Designing a minibinder against the LpdD-like chaperone-like domain-containing protein

The target is the LpdD-like chaperone-like domain-containing protein from Erysipelotrichales.

Target sequence: MNDTERRCYMRKIHVKRRMQYMGDDIVILLTGGVSHIGTHVTAIPYEKDGSWHVTLQTWNMISHRDDILAIPYARELALLTHHSVVCVCGVHLDDITREEIEYISAWCEKDRKHMREEYQNERAL
Starting binder, 65 residues: DVFDKYTLEFTPDISDKGIKITVKVEDENGEEFEATVFQEDAKDEDDLANVFQQLIAMLKFHLGI

Here is the predicted structure of the unmutated complex.
């Protein structure tokens, strides 16, 4: 295409989350748009003085800010389950707008609530 | 040094929330990566050493060193 004109429009965004068990540990895949791996986050839970905490290990391609989406997934589930969680995230949209970022963030926040509920229902705890 | 092919920029953040160390890595092709280890509620010198050791291990693994 020799035309350099660009149009701003709201595109339909499809974000997908998959969750798999490896023993009691959990792997989360978060994908959307033209998906390729932008980050992976490992949350390792530990107990200290009656409280649970995590150590977060993050590898992130700086051209993508997938870590903003991935960290809450890994952290929250590790704190809930007391097992290690890895979240691999590749959500990529060319020329993403502020509105699209906010839409994706809101979707992920709601999805994390569903994810925690799914874990609790499957474990009958 | 084993990291001679890379540009490394370390940023520690030690606070009452824990110990975080971030390293920005630029490879010989100009591609940029970021590795972070954040241990919540960590405070002492042993915690700091552990965070740094984890970060170095991550770098070596991902860079193939």

The complexes described here are computed models, and every statement about binding is a prediction drawn from them, not a laboratory measurement.

The first mutant carried one swap in the binder's helix, leucine 59 to phenylalanine. It was far inferior to the starting design by the score, so Leu59 stayed. Leu59 had packed against the target's Trp59, whereas Phe59 made hardly any contact with it. The binder's Gln39 also lost its packing on the target's Thr55, although Met58 gained some on Thr58. Perhaps the bulkier aromatic ring was simply too large for this spot.

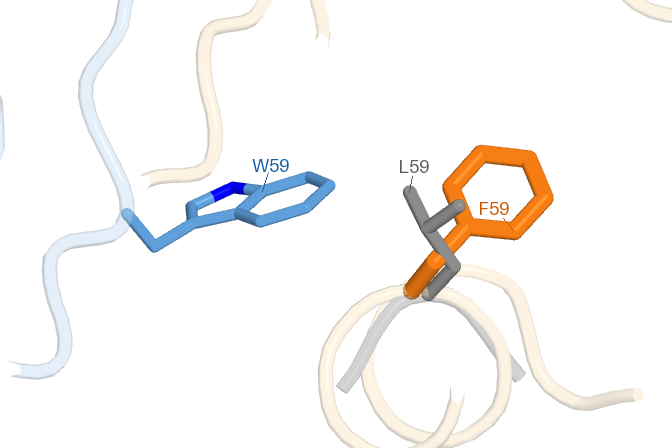
Leucine 59 to phenylalanine, with the old side chain in gray, the new one in orange and the target's Trp59 in blue. Here and below, any dashes link polar atoms that lie close in one sampled model; the text goes by what most predictions agree on, which may be fewer bonds.

Next came glutamate 32 to lysine, on the binder's third strand. This mutant scored level with the working design and was not carried forward. Glu32 paired with the target's Ile62 through a backbone-to-backbone hydrogen bond and rested its side chain on the same residue. Lys32 did both as well. Since Ile62 is uncharged, reversing the charge beside it probably mattered little.

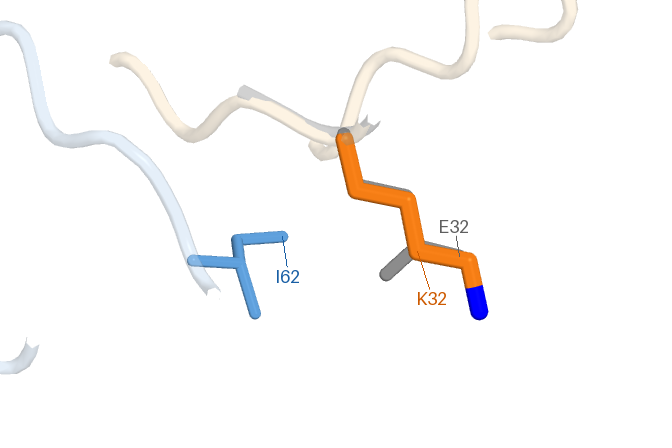
Glutamate 32 to lysine, shown beside the target's Ile62.

Further along the same strand, glutamate 40 was changed to lysine. The mutant scored far below the working design and was dropped. Glu40 had been one of the busiest binder residues: its side chain formed a salt bridge with the target's Arg75 and a hydrogen bond to the backbone of Val54, while its own backbone bonded to Tyr46 and Val54. The model gave no dependable placement for Lys40, so its contacts cannot be compared. A positive charge facing Arg75 would be expected to repel it.

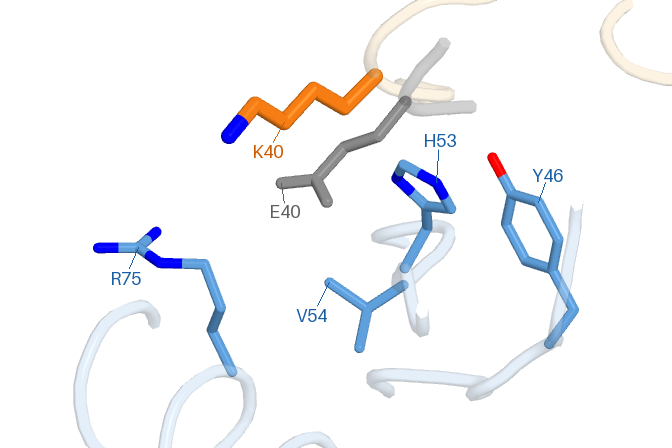
Glutamate 40 to lysine, with the target's Tyr46, His53, Val54 and Arg75.

The fourth mutant changed glutamate 34 to proline, again on the third strand. It was inferior by the score, and Glu34 was kept. Glu34 had made a salt bridge with the target's Arg65 and packed on Ile62, despite sitting near the like-charged Asp67. Pro34 kept the backbone pairing with Asn60 and packed there, but lost the other favorable contacts. Nearby, Lys24 no longer packed on Ile62, and Glu32 lost its backbone bond to that residue. Losing the negative charge opposite Arg65 may be part of the cost.

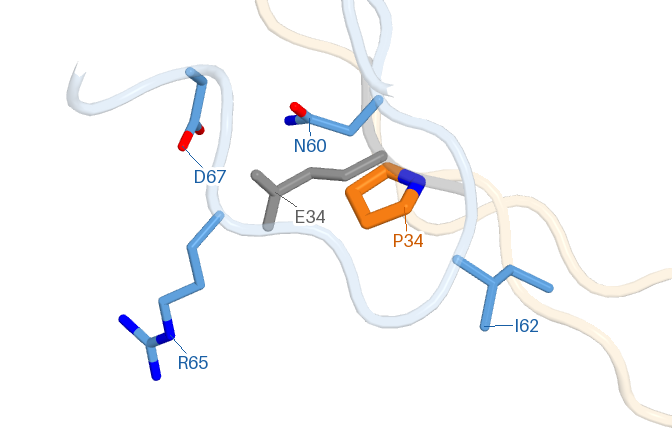
Glutamate 34 to proline, with the target's Asn60, Ile62, Arg65 and Asp67.

In the loop after the third strand, aspartate 41 was swapped for alanine. This mutant scored above the working design and replaced it, so Ala41 was carried forward. Asp41 had formed a salt bridge with the target's Lys48, and alanine gave that up. The backbone hydrogen bond to Lys48 and the packing on His53 both survived, and the binder's Met58 gained contact with Thr58. The contacts do not really explain why losing a salt bridge should help.

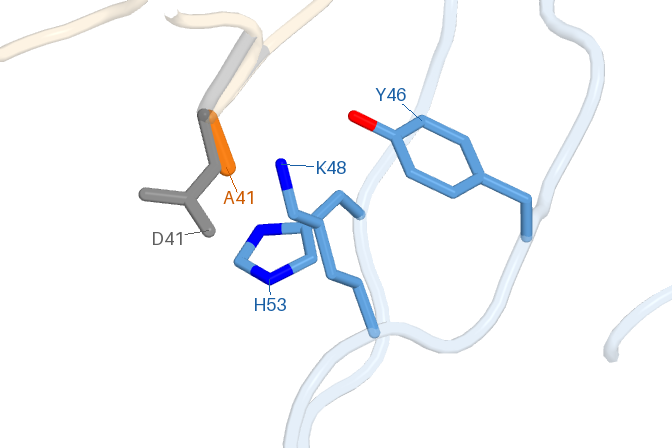
Aspartate 41 to alanine, with the target's Tyr46, Lys48 and His53.

Phenylalanine 38 to threonine followed, on the third strand. The mutant was predicted to bind more weakly than the working design, and Phe38 stayed. The backbone bond between position 38 and the target's Leu56 was unchanged. What disappeared was the packing of the side chain on Leu56, which suggests that the small, partly polar threonine could not replace a large hydrophobic ring there.

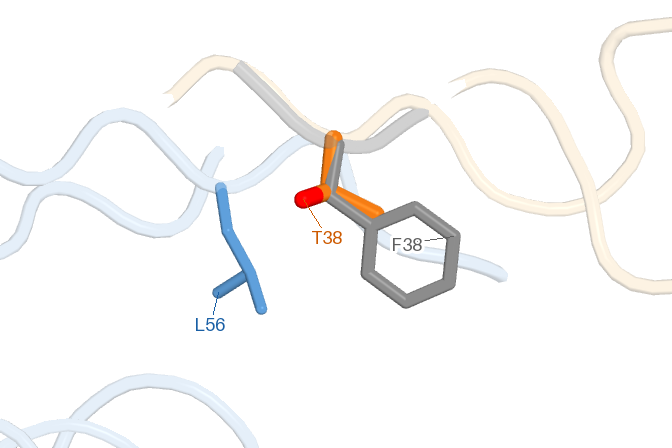
Phenylalanine 38 to threonine, beside the target's Leu56.

Position 40 was then revisited with glutamate 40 to leucine. This mutant, too, scored far below the working design and was set aside. As with lysine, the model offered no trustworthy position for the new residue. Leucine carries no charge to pair with the target's Arg75 and no polar group to bond with the backbone of Val54. Taken with the lysine result, this suggests that the negative charge itself is what position 40 needs.

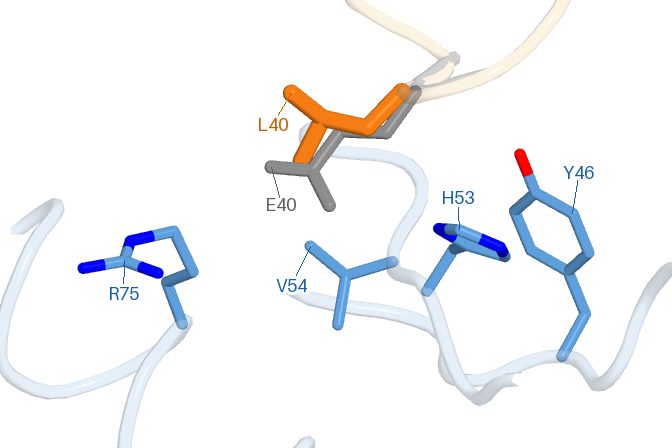
Glutamate 40 to leucine, with the target's Tyr46, His53, Val54 and Arg75.

In the helix, glutamine 54 was changed to tyrosine. By the score the mutant was far inferior, and Gln54 remained. Gln54 had hydrogen-bonded to the target's Gln57, while Tyr54 scarcely met it. The salt bridge between the binder's Glu34 and the target's Arg65 was lost as well. A likely reason is that the larger ring could not take the place of glutamine's compact amide.

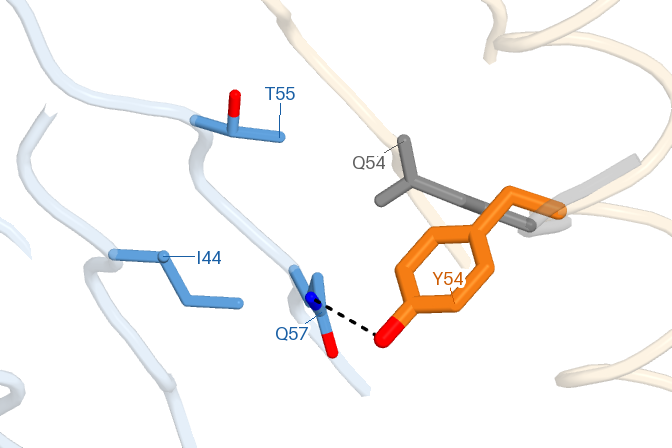
Glutamine 54 to tyrosine, with the target's Ile44, Thr55 and Gln57.

Position 38 came up again, this time as phenylalanine 38 to glutamate. The mutant scored below the working design and was not kept. Its backbone still paired with the target's Leu56, but the side chain no longer packed there. A charged group is a poor partner for leucine, which probably accounts for the loss.

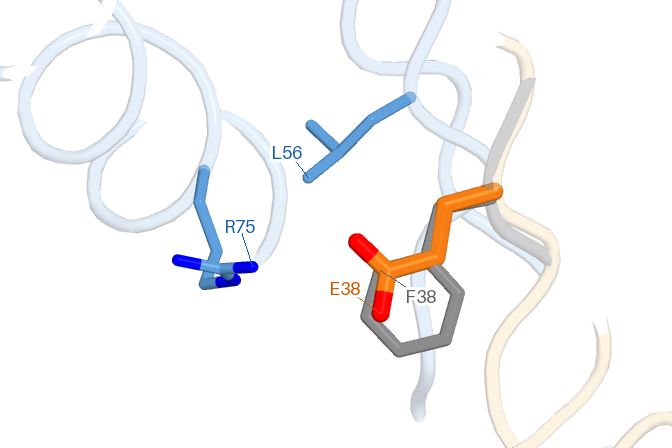
Phenylalanine 38 to glutamate, with the target's Leu56 and Arg75.

The neighboring residue was tested with glutamine 39 to tyrosine. This mutant was predicted to bind much more weakly, so Gln39 stayed. Gln39 had packed on both Tyr46 and Thr55 of the target; Tyr39 kept only Thr55. The binder's Met58 also lost its contact with Thr58. The added bulk may not have fitted beside Tyr46.

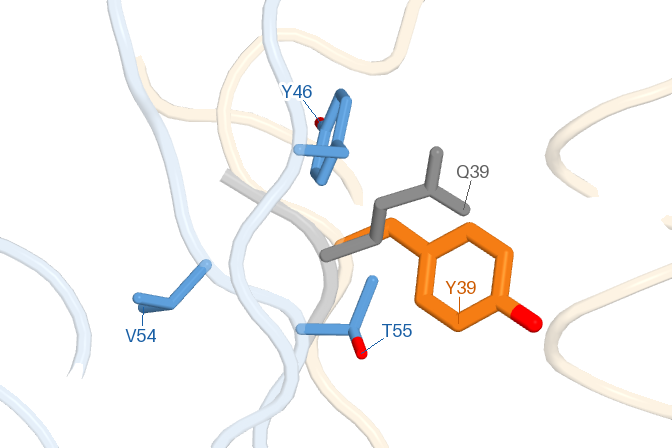
Glutamine 39 to tyrosine, with the target's Tyr46, Val54 and Thr55.

One mutant then combined three swaps: valine 37 to methionine on the third strand, alanine 41 to valine in the loop, and glutamine 54 to methionine in the helix. It scored far below the working design, and none of the three was kept. Met37 did gain packing on the target's Thr55 and Gln57, which Val37 had only brushed. Against that, Val41 lost the backbone bond to Lys48, and Met54 lost the hydrogen bond to Gln57, as a nonpolar side chain must. Contacts at Glu32, Phe33 and Glu34 fell away too. The swaps were made together, so the blame cannot be divided among them.

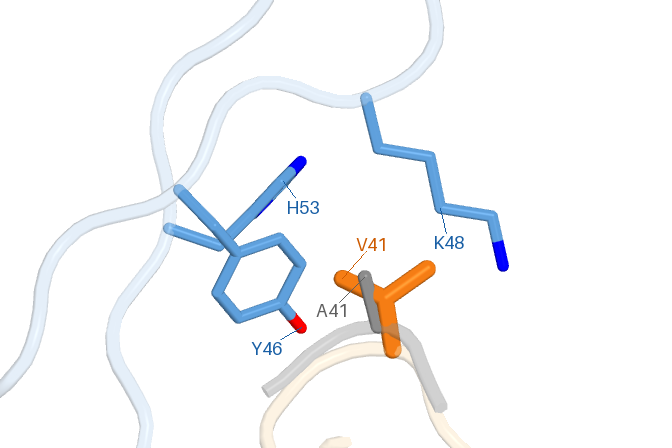
Alanine 41 to valine, one of three swaps in this mutant, with the target's Tyr46, Lys48 and His53.

Phenylalanine 38 to glutamine was the next swap. The mutant was inferior by the score, and Phe38 was retained. Once more the backbone bond to the target's Leu56 held while the side-chain packing vanished. Ala41 and Met58 picked up contacts with Tyr46 and Trp59, but Glu34 lost its salt bridge with Arg65. Threonine, glutamate and glutamine all fell short here, which points to the hydrophobic contact as the feature worth keeping.

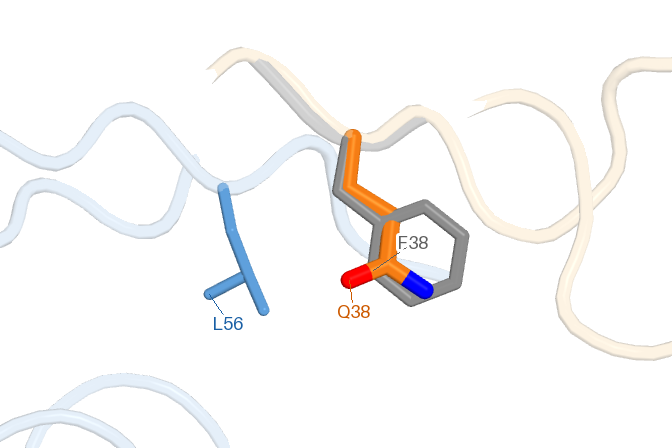
Phenylalanine 38 to glutamine, beside the target's Leu56.

Another triple mutant joined glutamate 34 to tyrosine, valine 37 to glutamine and phenylalanine 38 to glutamate, all on the third strand. It scored far below the working design and was discarded. On paper it gained a good deal: Tyr34 packed on Asn60, Ile62 and Asp67 and hydrogen-bonded to Asp67, Gln37 bonded to Gln57, and Glu38 formed a salt bridge with Arg75. It gave up Glu34's salt bridge with Arg65 and Gln54's bond to Gln57. Glu38 had already done worse alone, but the shares of the other two swaps are unknown.

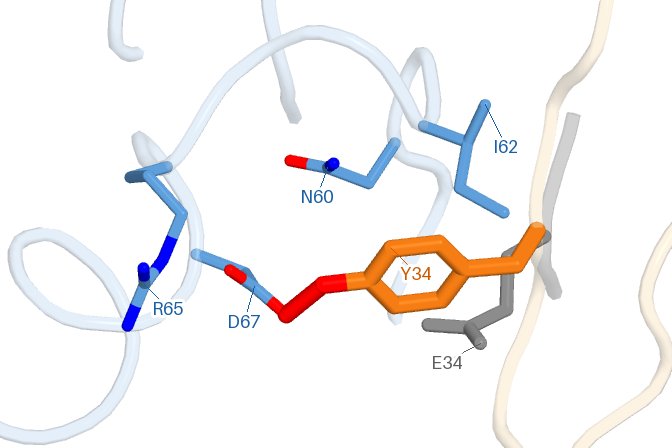
Glutamate 34 to tyrosine, one of three swaps in this mutant, with the target's Asn60, Ile62, Arg65 and Asp67.

Three swaps came together again: glutamate 32 to lysine and threonine 36 to isoleucine on the third strand, and histidine 62 to asparagine in the helix. This mutant was superior by the score and became the working design, with all three carried forward. Ile36 kept its backbone pairing with the target's Thr58 and added side-chain packing on it. Asn62 still hydrogen-bonded to His40 and packed on Trp59, and the binder's Leu63 now reached Trp59. Lys32 lost its contacts with Ile62, and Glu34 its salt bridge with Arg65. Lysine 32 had been neutral alone in the starting design, so the other two swaps may account for the gain, though neither was tested separately.

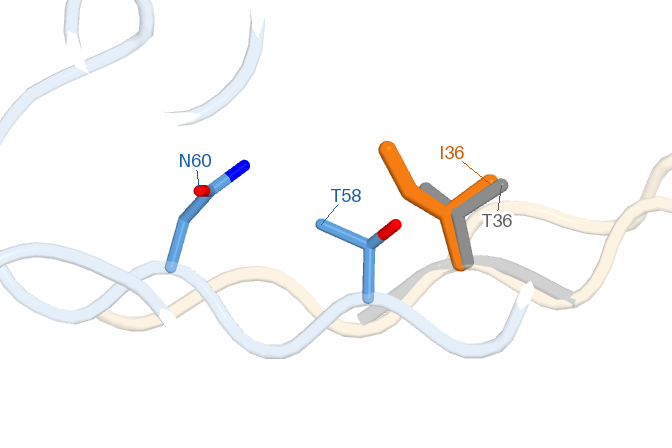
Threonine 36 to isoleucine, one of three swaps in this mutant, with the target's Thr58 and Asn60.

On the third strand, phenylalanine 33 was changed to tryptophan. The mutant scored above the working design and took its place, so Trp33 was carried forward. Phe33 had packed on the target's Trp59 and Met61; Trp33 held both and added Asn60. Lys24, Val25 and Glu31 of the binder gained contacts with Ile62, Trp59 and Met61 respectively, while Leu59 lost its packing on Trp59. The larger aromatic surface probably suits this stretch of the target.

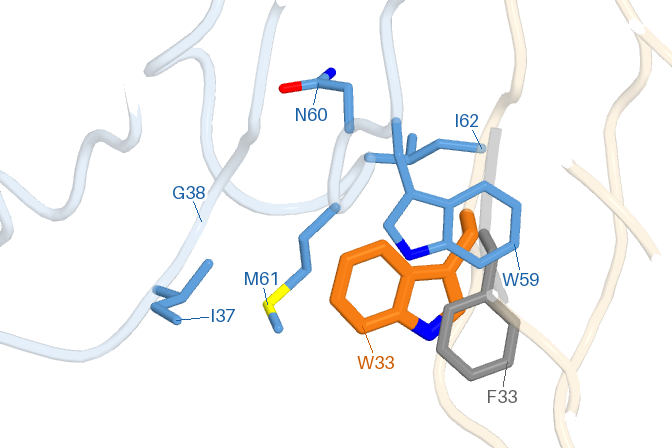
Phenylalanine 33 to tryptophan, with the target's Ile37, Gly38, Trp59, Asn60, Met61 and Ile62.

Alanine 49 to lysine, in the helix, came next. It made no real difference to the score, and Ala49 stayed. Neither side chain had a steady contact with the target, which fits the flat result.

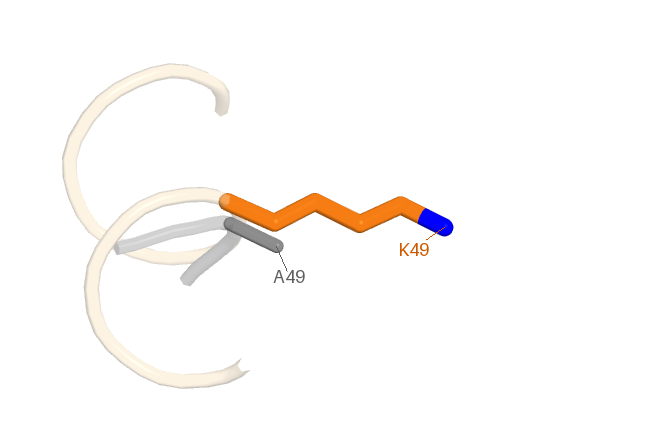
Alanine 49 to lysine, a position with no target residue close enough to draw.

The best design of the run was therefore the one with Lys32, Trp33, Ile36, Ala41 and Asn62, and it scored far above the starting design.

Final design: DVFDKYTLEFTPDISDKGIKITVKVEDENGEKWEAIVFQEAAKDEDDLANVFQQLIAMLKFNLGI

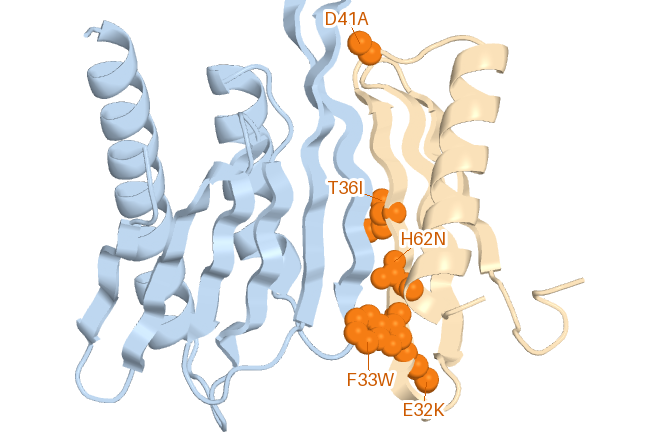
The whole final complex, with the target in pale blue, the binder in pale orange and the side chains that differ from the start as orange spheres.

What this target appears to want is a binder strand paired along its residues 54 to 62, with a helix adding contacts around Gln57 and Trp59. On that strand, the predictions favor a glutamate at position 40, facing Arg75; both lysine and leucine were much worse. They favor a large hydrophobic residue at 38, against Leu56, over threonine, glutamate or glutamine. A broad aromatic at 33 suits Trp59 and Met61, and tryptophan did better than phenylalanine. Glutamate at 34 is preferred to proline, though its salt bridge with Arg65 came and went even in better designs. Glutamine at 39 is favored over tyrosine, and position 32 tolerates either charge.

In the helix, glutamine at 54 is the predicted choice for meeting Gln57, and leucine at 59 is preferred to phenylalanine. In the loop, alanine at 41 beat aspartate, so a salt bridge is not always worth having. Isoleucine at 36 and asparagine at 62 look promising, but they were only tested together. The predictions advise against bulky rings at 39, 54 and 59, and against giving up the charge at 40 or the hydrophobic side chain at 38.